Client: The surface my nanobody covers is a patch of helices and loops on a SufE family protein from Balneatrix alpica.

The target sequence is: MTAITQADALMQLRQHPWLEQSRATLLQPLMQANGWEGRYRELMRLGKELPALPATLLAQAEPIQGCESAVNWVYGLAEDQRFYCWLDGDARIIKGLLAILLLQVNGQPLAQLQTWDGAEDFAALQLERHLSPSRGNGLRLIRQRIQAAISELSQPS

The starting nanobody, numbered sequentially along its chain, is: QVQLVESGGGLVQAGGSLRLSCAASGFTSDELIVWWYRQAPGKEREWVAAINPLTGNTWYADSVKGRFTISRDNAKNTVYLQMNSLKPEDTAVYYCNVDDLDSSDPDADYWGQGTQVTVSA

Backbone model:
């Protein structure tokens, strides 16, 4: 339930190949897709490409509670004052949703994440209305957990 | 074991109607998208219609909107494609595709073997 603070583990967090700076490139096919079928296919492709949580971090991974399928993550604040995380899940649709959220936050200055709510790309792509109620609720719980982590890391020692 | 069985294809005159069926079994999840695709000789496969059987949401390609209706019978695990006002351009092999959103297998999409629809002038 707590942030990664050990230096070697923080170094592993920072090795994620996808950072917020990668967002425009990785989401461009999804943003430019024509119609429902195009967006669906690009979402599933993006989820398939989500980098897996490394085995060396698995022992420290936290499950996100309340989700219908397994969702696990690790996170921490590095000395550069940037938020880093790895997100992973079992279900194909969940992996697509996690990829979008990851690309919004990973490697960002913590100060810039204070108002993050995770909704931006989902509203623009109209993805939430195509989810079952349980998937919509799962997405909300994931967003809330990430918001809580950002708040925790922002508190003075 | 996942199985898909299409039926309902045949020969019909332009302006006529056909109803295709896709019976699906062996899935352990309700989180599916069921698609109809078609492929005419010498052309790329194209999507026609889709349904989420859990939510009832449907989607149609522009070329068939207003003429085709996709529907479900969840008790029978069957999806239908009602095709009205058929045109010679609708001549193709029609394929059912089921995409399992809940699977941990990244390749959990399944195809039927297809059913021929021929629309004569």
């Amino acid at each position: 339930m707590t942030a990664i603070t050990q230096a070697d583990a923080l170094m592993q967090l920072r090795q994620h190949p996808w950072l917020e700076q990668s967002r425009a490139t990785l989401l461009q096919p999804l943003m430019q897709a024509n119609g429902w079928e195009g967006r669906y296919r690009e979402l599933m492709r993006l989820g398939k490409e989500l980098p897996a949580l490394p085995a060396t971090l698995l022992a420290q991974a936290e499950p996100i509670q309340g989700c219908e399928s397994a969702v696990n993550w690790v996170y921490g604040l590095a000395e550069d004052q940037r938020f880093y995380c790895w997100l992973d899940g079992d279900a194909r649709i969940i992996k697509g949703l996690l990829a979008i959220l990851l690309l919004q936050v990973n490697g960002q200055p913590l100060a810039q994440l204070q108002t993050w709510d995770g909704a931006e790309d989902f509203a623009a792509l109209q993805l939430e209305r195509h989810l079952s109620p349980s998937r919509g609720n799962g997405l909300r719980l994931i967003r809330q957990r990430i918001q809580a982590a950002i708040s925790e890391l922002s508190q003075p020692s | 074991q996942v199985q898909l069985v299409e039926s309902g294809g045949g020969l019909v005159q332009a302006g006529g109607s056909l109803r295709l069926s896709c019976a699906a079994s062996g899935f352990t999840s309700d989180e599916l998208i069921v698609w109809w695709y078609r492929q005419a000789p010498g052309k790329e496969r194209e999507w026609v219609a889709a349904i989420n059987p859990l939510t009832g949401n449907t989607w149609y390609a522009d070329s068939v909107k207003g003429r085709f209706t996709i529907s479900r019978d969840n008790a029978k695990n069957t999806v239908y494609l009602q095709m009205n006002s058929l045109k010679p351009e609708d001549t193709a092999v029609y394929y059912c595709n089921v995409d399992d959103l809940d699977s941990s297998d990244p390749d959990a999409d399944y195809w039927g073997q297809g059913t021929q629809v021929t629309v004569s002038a």

Consultant: That patch offers aromatic Trp36 and Tyr40, nonpolar Met44 and Ile93, and basic Lys48, Arg92 and Arg135. The structures are predictions, and every verdict on binding is calculated from them rather than measured. Each design is compared with the template, the best one so far.

Client: What does Asp100Thr/Ser103Glu/Ser104Thr do in CDR3? Asp100 and Ser103 make backbone hydrogen bonds with target Arg92, while Ser104 grazes target Asp90.

Consultant: The modelled interface deteriorates sharply, leaving no reliable pose. The new side chains may disturb the loop shape behind those bonds, but none can be singled out.

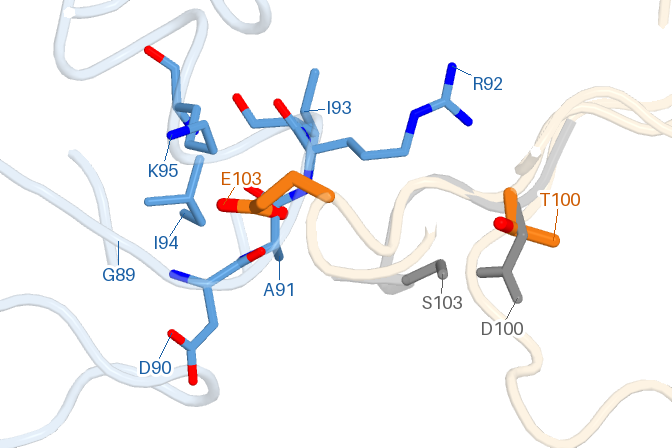
Ser103Glu and Asp100Thr overlaid on the template's pose near target Asp90, Arg92 and Ile93, with old side chains gray, new ones orange and target residues blue. Only one of the repeated predictions is pictured each time, with dashes for its possible hydrogen bonds; the text goes by what most predictions agree on, which may be fewer bonds.

Client: And Asp100Arg/Asp102Gly/Asp105Asn? Besides Asp100's backbone bond, Asp102 forms a salt bridge with target Arg135, and Asp105 brushes target Arg92.

Consultant: This is predicted to be severely damaging, with no dependable placement. Trading acids for neutral or positive residues beside arginines may be costly, and glycine could loosen the loop.

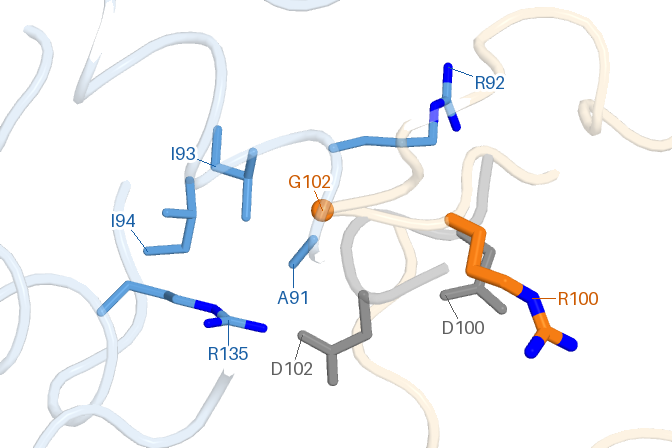
Asp102Gly and Asp100Arg overlaid on the template's pose near target Arg92, Ile93 and Arg135.

Client: What about Asp99Leu/Asp109Thr in CDR3? Asp99 packs against and hydrogen-bonds to target Tyr40 and pairs with target Arg92, which Asp109 hardly reaches.

Consultant: The modelled interface deteriorates, and the pose becomes uncertain. Leucine's side chain cannot hydrogen-bond, which may matter in this polar spot, though Thr109 could contribute.

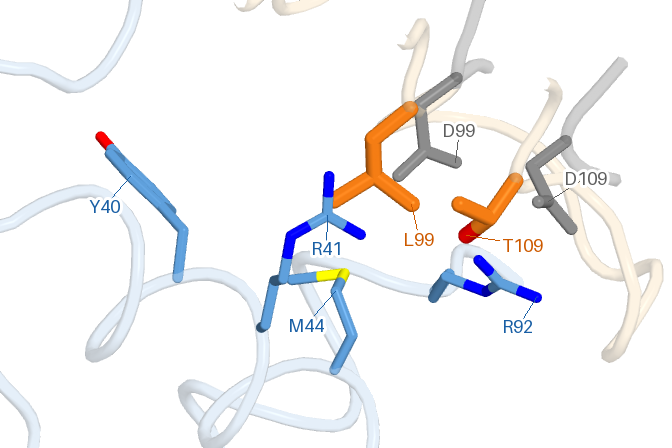
Asp99Leu and Asp109Thr with target Tyr40, Arg41, Met44 and Arg92.

Client: How does Trp59Gln/Ser103Phe fare? Trp59 in CDR2 lies against target Trp36 and His130, hydrogen-bonding to the latter, and Ser103 pairs its backbone with target Arg92.

Consultant: It is predicted to be highly damaging, and no convincing complex emerges. Glutamine may give up useful aromatic packing, or phenylalanine may crowd CDR3.

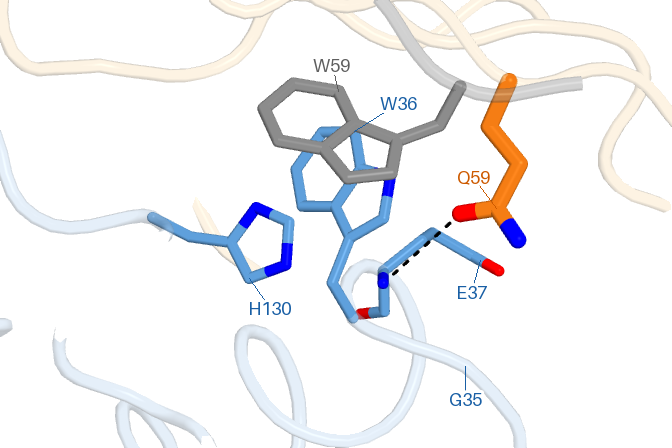
Trp59Gln with target Trp36, Glu37 and His130.

Client: Take Leu32Arg/Ser104Thr. Leu32 in CDR1 has no consistent target contact, and Ser104 only skims target Asp90.

Consultant: The pair is predicted to be damaging, leaving the placement in doubt. Such faint contacts do not explain it; loop shape may be involved.

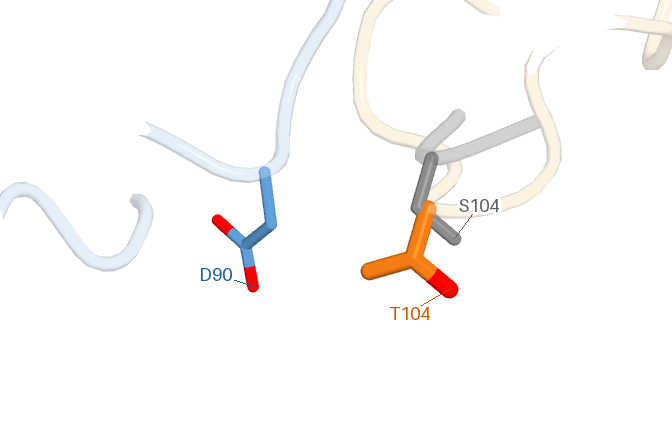
Ser104Thr beside target Asp90.

Client: What of Leu54Phe/Asn57Arg/Asp109Arg? The old residues lightly touch target Ser132, Arg129 and Arg92, respectively.

Consultant: The modelled interface deteriorates badly, without a credible pose. Repulsion is plausible, since both new arginines occupy positions near target arginines, but Phe54 may share the blame.

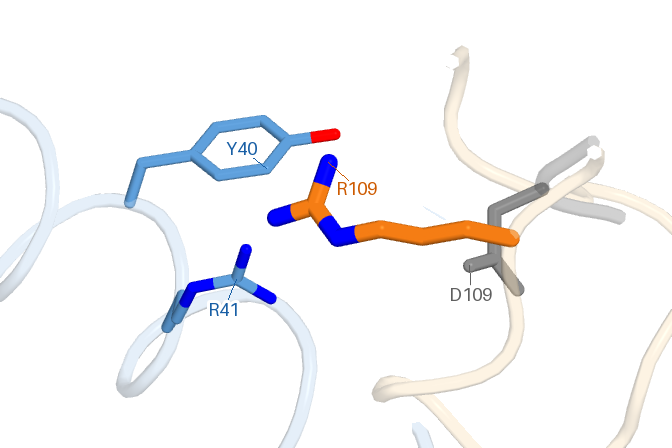
Asp109Arg overlaid on the template's pose near target Tyr40 and Arg41.

Client: In CDR1, what happens with Glu31Phe/Ile33Val? Glu31 bridges to target Arg135 and hydrogen-bonds to Ser132, though it sits near the target's like-charged Glu68. Ile33 rests on target Tyr40.

Consultant: Heavy damage is predicted, and the binder finds no clear position. Losing Glu31's polar bonds may outweigh any relief from repulsion, and valine offers less packing surface.

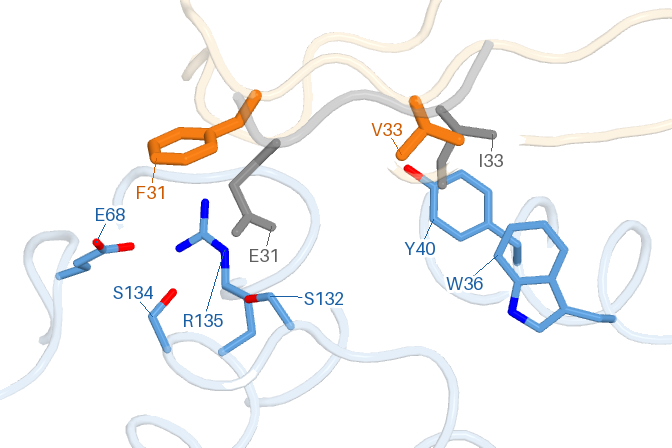
Glu31Phe and Ile33Val with target Tyr40, Glu68, Ser132 and Arg135.

Client: And Asp99Ser/Asp102Asn? Asp99 engages target Tyr40 and Arg92, and Asp102 pairs with target Arg135.

Consultant: The modelled interface improves greatly, making this the template. Ser99 still packs against Tyr40 and hydrogen-bonds to target Arg41, while Asn102 hydrogen-bonds to Arg135. Binder Glu31 now packs against Arg135, and Arg92 gains a salt bridge from binder Asp109 and a backbone bond from binder Pro106. Neutral polar groups may let the acid-rich loop settle better, though neither mutation is tested alone.

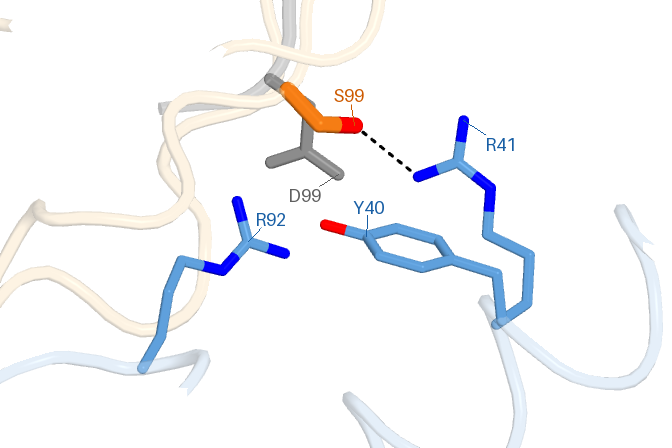
Asp99Ser with target Tyr40, Arg41 and Arg92.

Client: What about Ile33Trp alone, replacing the isoleucine that leans on target Tyr40?

Consultant: It is predicted to be strongly damaging. Trp33 reaches both target Trp36 and Tyr40, but binder Trp35 loses its packing with target Arg41. The large ring probably crowds its neighbours, so touching more need not mean fitting better.

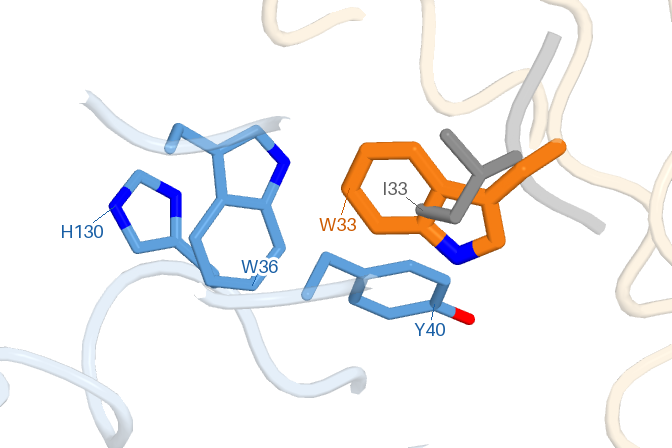
Ile33Trp with target Trp36, Tyr40 and His130.

Client: Consider Leu54Ile/Ser99Thr/Pro106Tyr. Leu54 grazes target Ser132, Ser99 contacts target Tyr40 and Arg41, and Pro106 rests on target Lys48 with a backbone bond to Arg92.

Consultant: The modelled interface deteriorates substantially. Ile54 has no lasting contact, and Thr99 and Tyr106 make only glancing ones. Binder Leu101 gains packing with target Met44, but binder Asp107 loses its salt bridge to Lys48. Removing proline's rigidity or adding a branch at 99 may unseat CDR3.

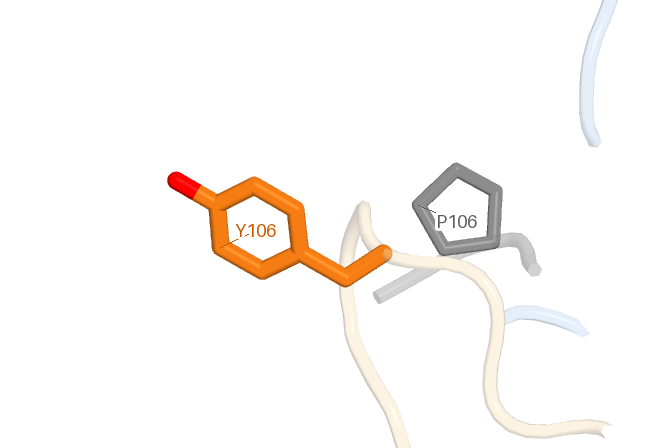
Pro106Tyr, with the old binder overlaid on the new pose and no target residue near enough to draw.

Client: How about Trp35Leu? This CDR1 tryptophan packs against target Trp36, Glu37, Tyr40 and Arg41.

Consultant: The mutation is predicted to be advantageous and joins the template. Leu35 only brushes Trp36, Glu37 and Arg41, yet binder Ser99 gains a hydrogen bond to target Arg92, and binder Leu101 packs against target Met44. Less bulk here seems to let CDR3 sit more snugly.

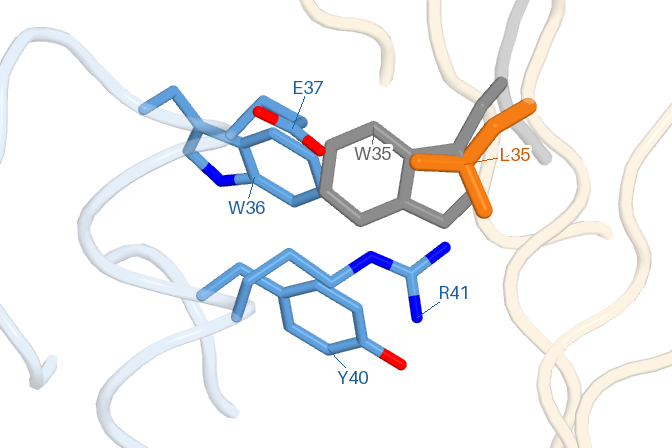
Trp35Leu with target Trp36, Glu37, Tyr40 and Arg41.

Client: And Asn102Leu/Asp109Asn? Asn102 hydrogen-bonds to target Arg135, and Asp109 now forms salt bridges with target Arg41 and Arg92.

Consultant: The modelled interface deteriorates steeply, with no trustworthy pose. Leucine cannot accept the side-chain bond from Arg135, and asparagine lacks the charge for salt bridges. This design alone cannot separate those losses.

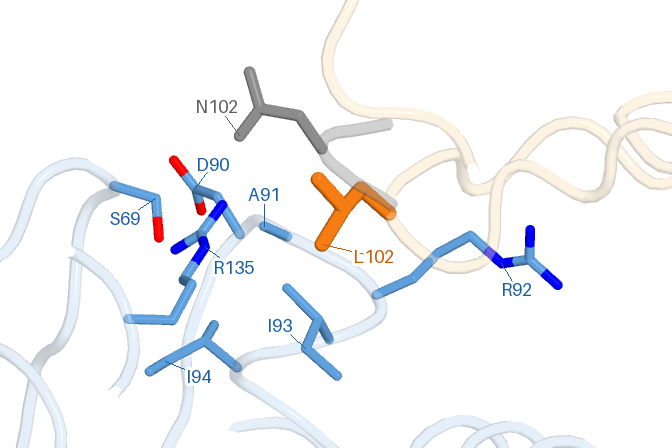
Asn102Leu overlaid on the template's pose near target Arg92, Ile93 and Arg135.

Client: What does Pro53Val/Trp59Phe/Asp109Asn give? Pro53 in CDR2 makes no regular target contact, Trp59 packs against target Trp36, and Asp109 has those same salt bridges.

Consultant: The modelled interface improves, so all three carry into the template. Phe59 packs against target Trp36 and Arg129, Val53 stays clear of the target, and Asn109 just brushes Arg92. Binder Ile33 moves from target Tyr40 to Trp36, and binder Leu35 settles on Tyr40, while binder Tyr37 and Asn97 lose hydrogen bonds to target Arg41. Better nonpolar packing may offset the polar losses, though no mutation is isolated. Since Asn109 is accommodated here, Leu102 looks the likelier problem in the previous design.

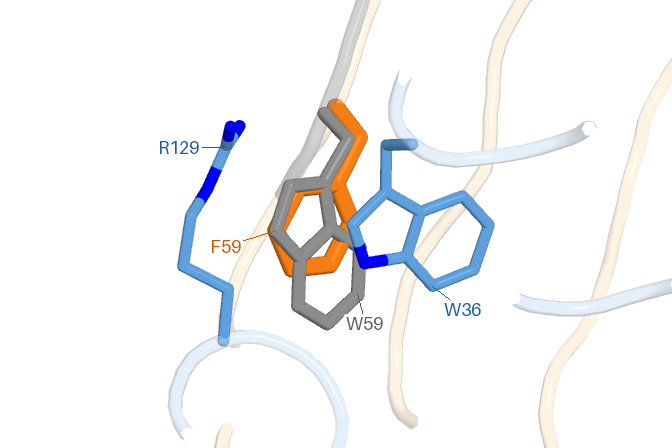
Trp59Phe with target Trp36 and Arg129.

Client: What about Ala108Lys in CDR3, where the alanine's backbone hydrogen-bonds to target Arg92?

Consultant: That is predicted to be very damaging. The backbone bond survives, so the cost presumably comes from placing a long, positive side chain beside the arginine.

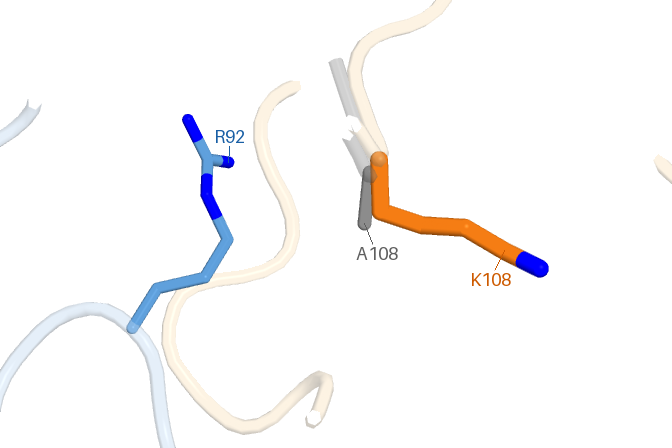
Ala108Lys beside target Arg92.

Client: And Phe59Leu/Pro106Tyr/Ala108Phe? Phe59 lies against target Trp36 and Arg129, Pro106 against target Lys48, and both Pro106 and Ala108 make backbone bonds to target Arg92.

Consultant: The modelled interface deteriorates markedly. The pose shifts: Leu59 meets target Gly35, Trp36 and Glu37, while Tyr106 packs against target Gly47, Lys48 and Arg92 and hydrogen-bonds to Lys48's backbone. Phe108 scarcely touches Arg92, and both backbone bonds to it disappear, as does binder Tyr37's bond to target Glu37. The added rings may pry CDR3 out of place, though Leu59 could also matter.

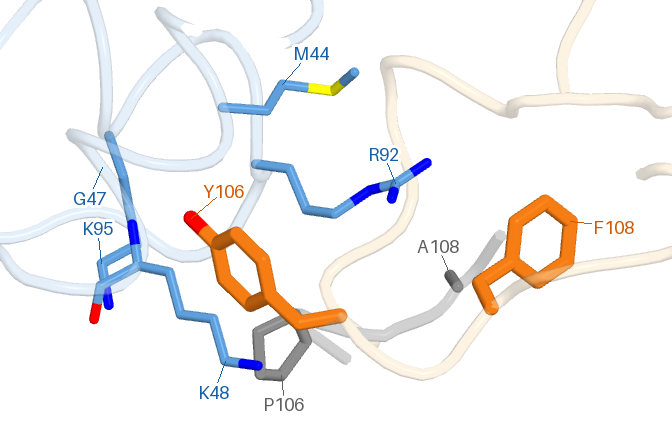
Pro106Tyr and Ala108Phe with target Gly47, Lys48 and Arg92.

Client: Which design is best overall?

Consultant: The one carrying Trp35Leu/Pro53Val/Trp59Phe/Asp99Ser/Asp102Asn/Asp109Asn. Its modelled interface improves greatly on the start and is predicted with confidence.

Its sequence is: QVQLVESGGGLVQAGGSLRLSCAASGFTSDELIVLWYRQAPGKEREWVAAINVLTGNTFYADSVKGRFTISRDNAKNTVYLQMNSLKPEDTAVYYCNVSDLNSSDPDANYWGQGTQVTVSA

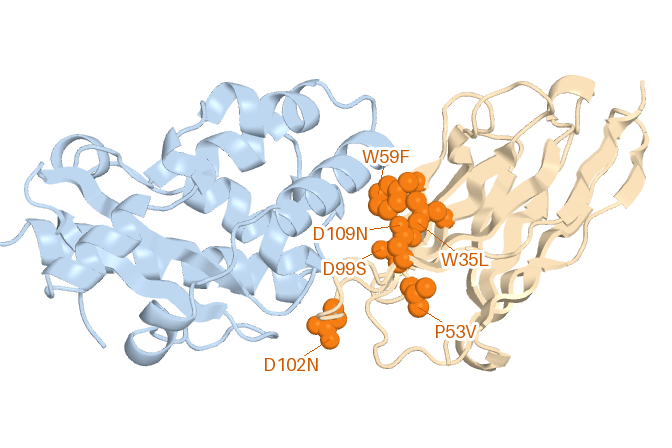
The whole final complex, with the target pale blue, the binder pale orange and side chains differing from the start as orange spheres.

Client: So what does this target want from a binder?

Consultant: The predictions favor a CDR3 that grips target Arg92 through the backbone at positions 100, 101, 103, 106 and 108, with Leu101 against target Met44 and Ile93. They favor small, polar Ser99 by target Tyr40 and Arg92, a hydrogen-bond acceptor such as Asn102 facing target Arg135, and the acids Glu31 and Asp107 paired with target Arg135 and Lys48.

Around target Trp36 and Tyr40, they favor medium-sized aliphatic residues at binder positions 33 and 35 and an aromatic ring at 59, backed by framework Tyr37 and Trp47 at target Glu37. They disfavor tryptophan at 33 and lysine at 108. Less certainly, because those mutations come in groups, they argue against leucine at 99 or 102, bulky rings at 106 or 108, and further positive charge near the target's arginines.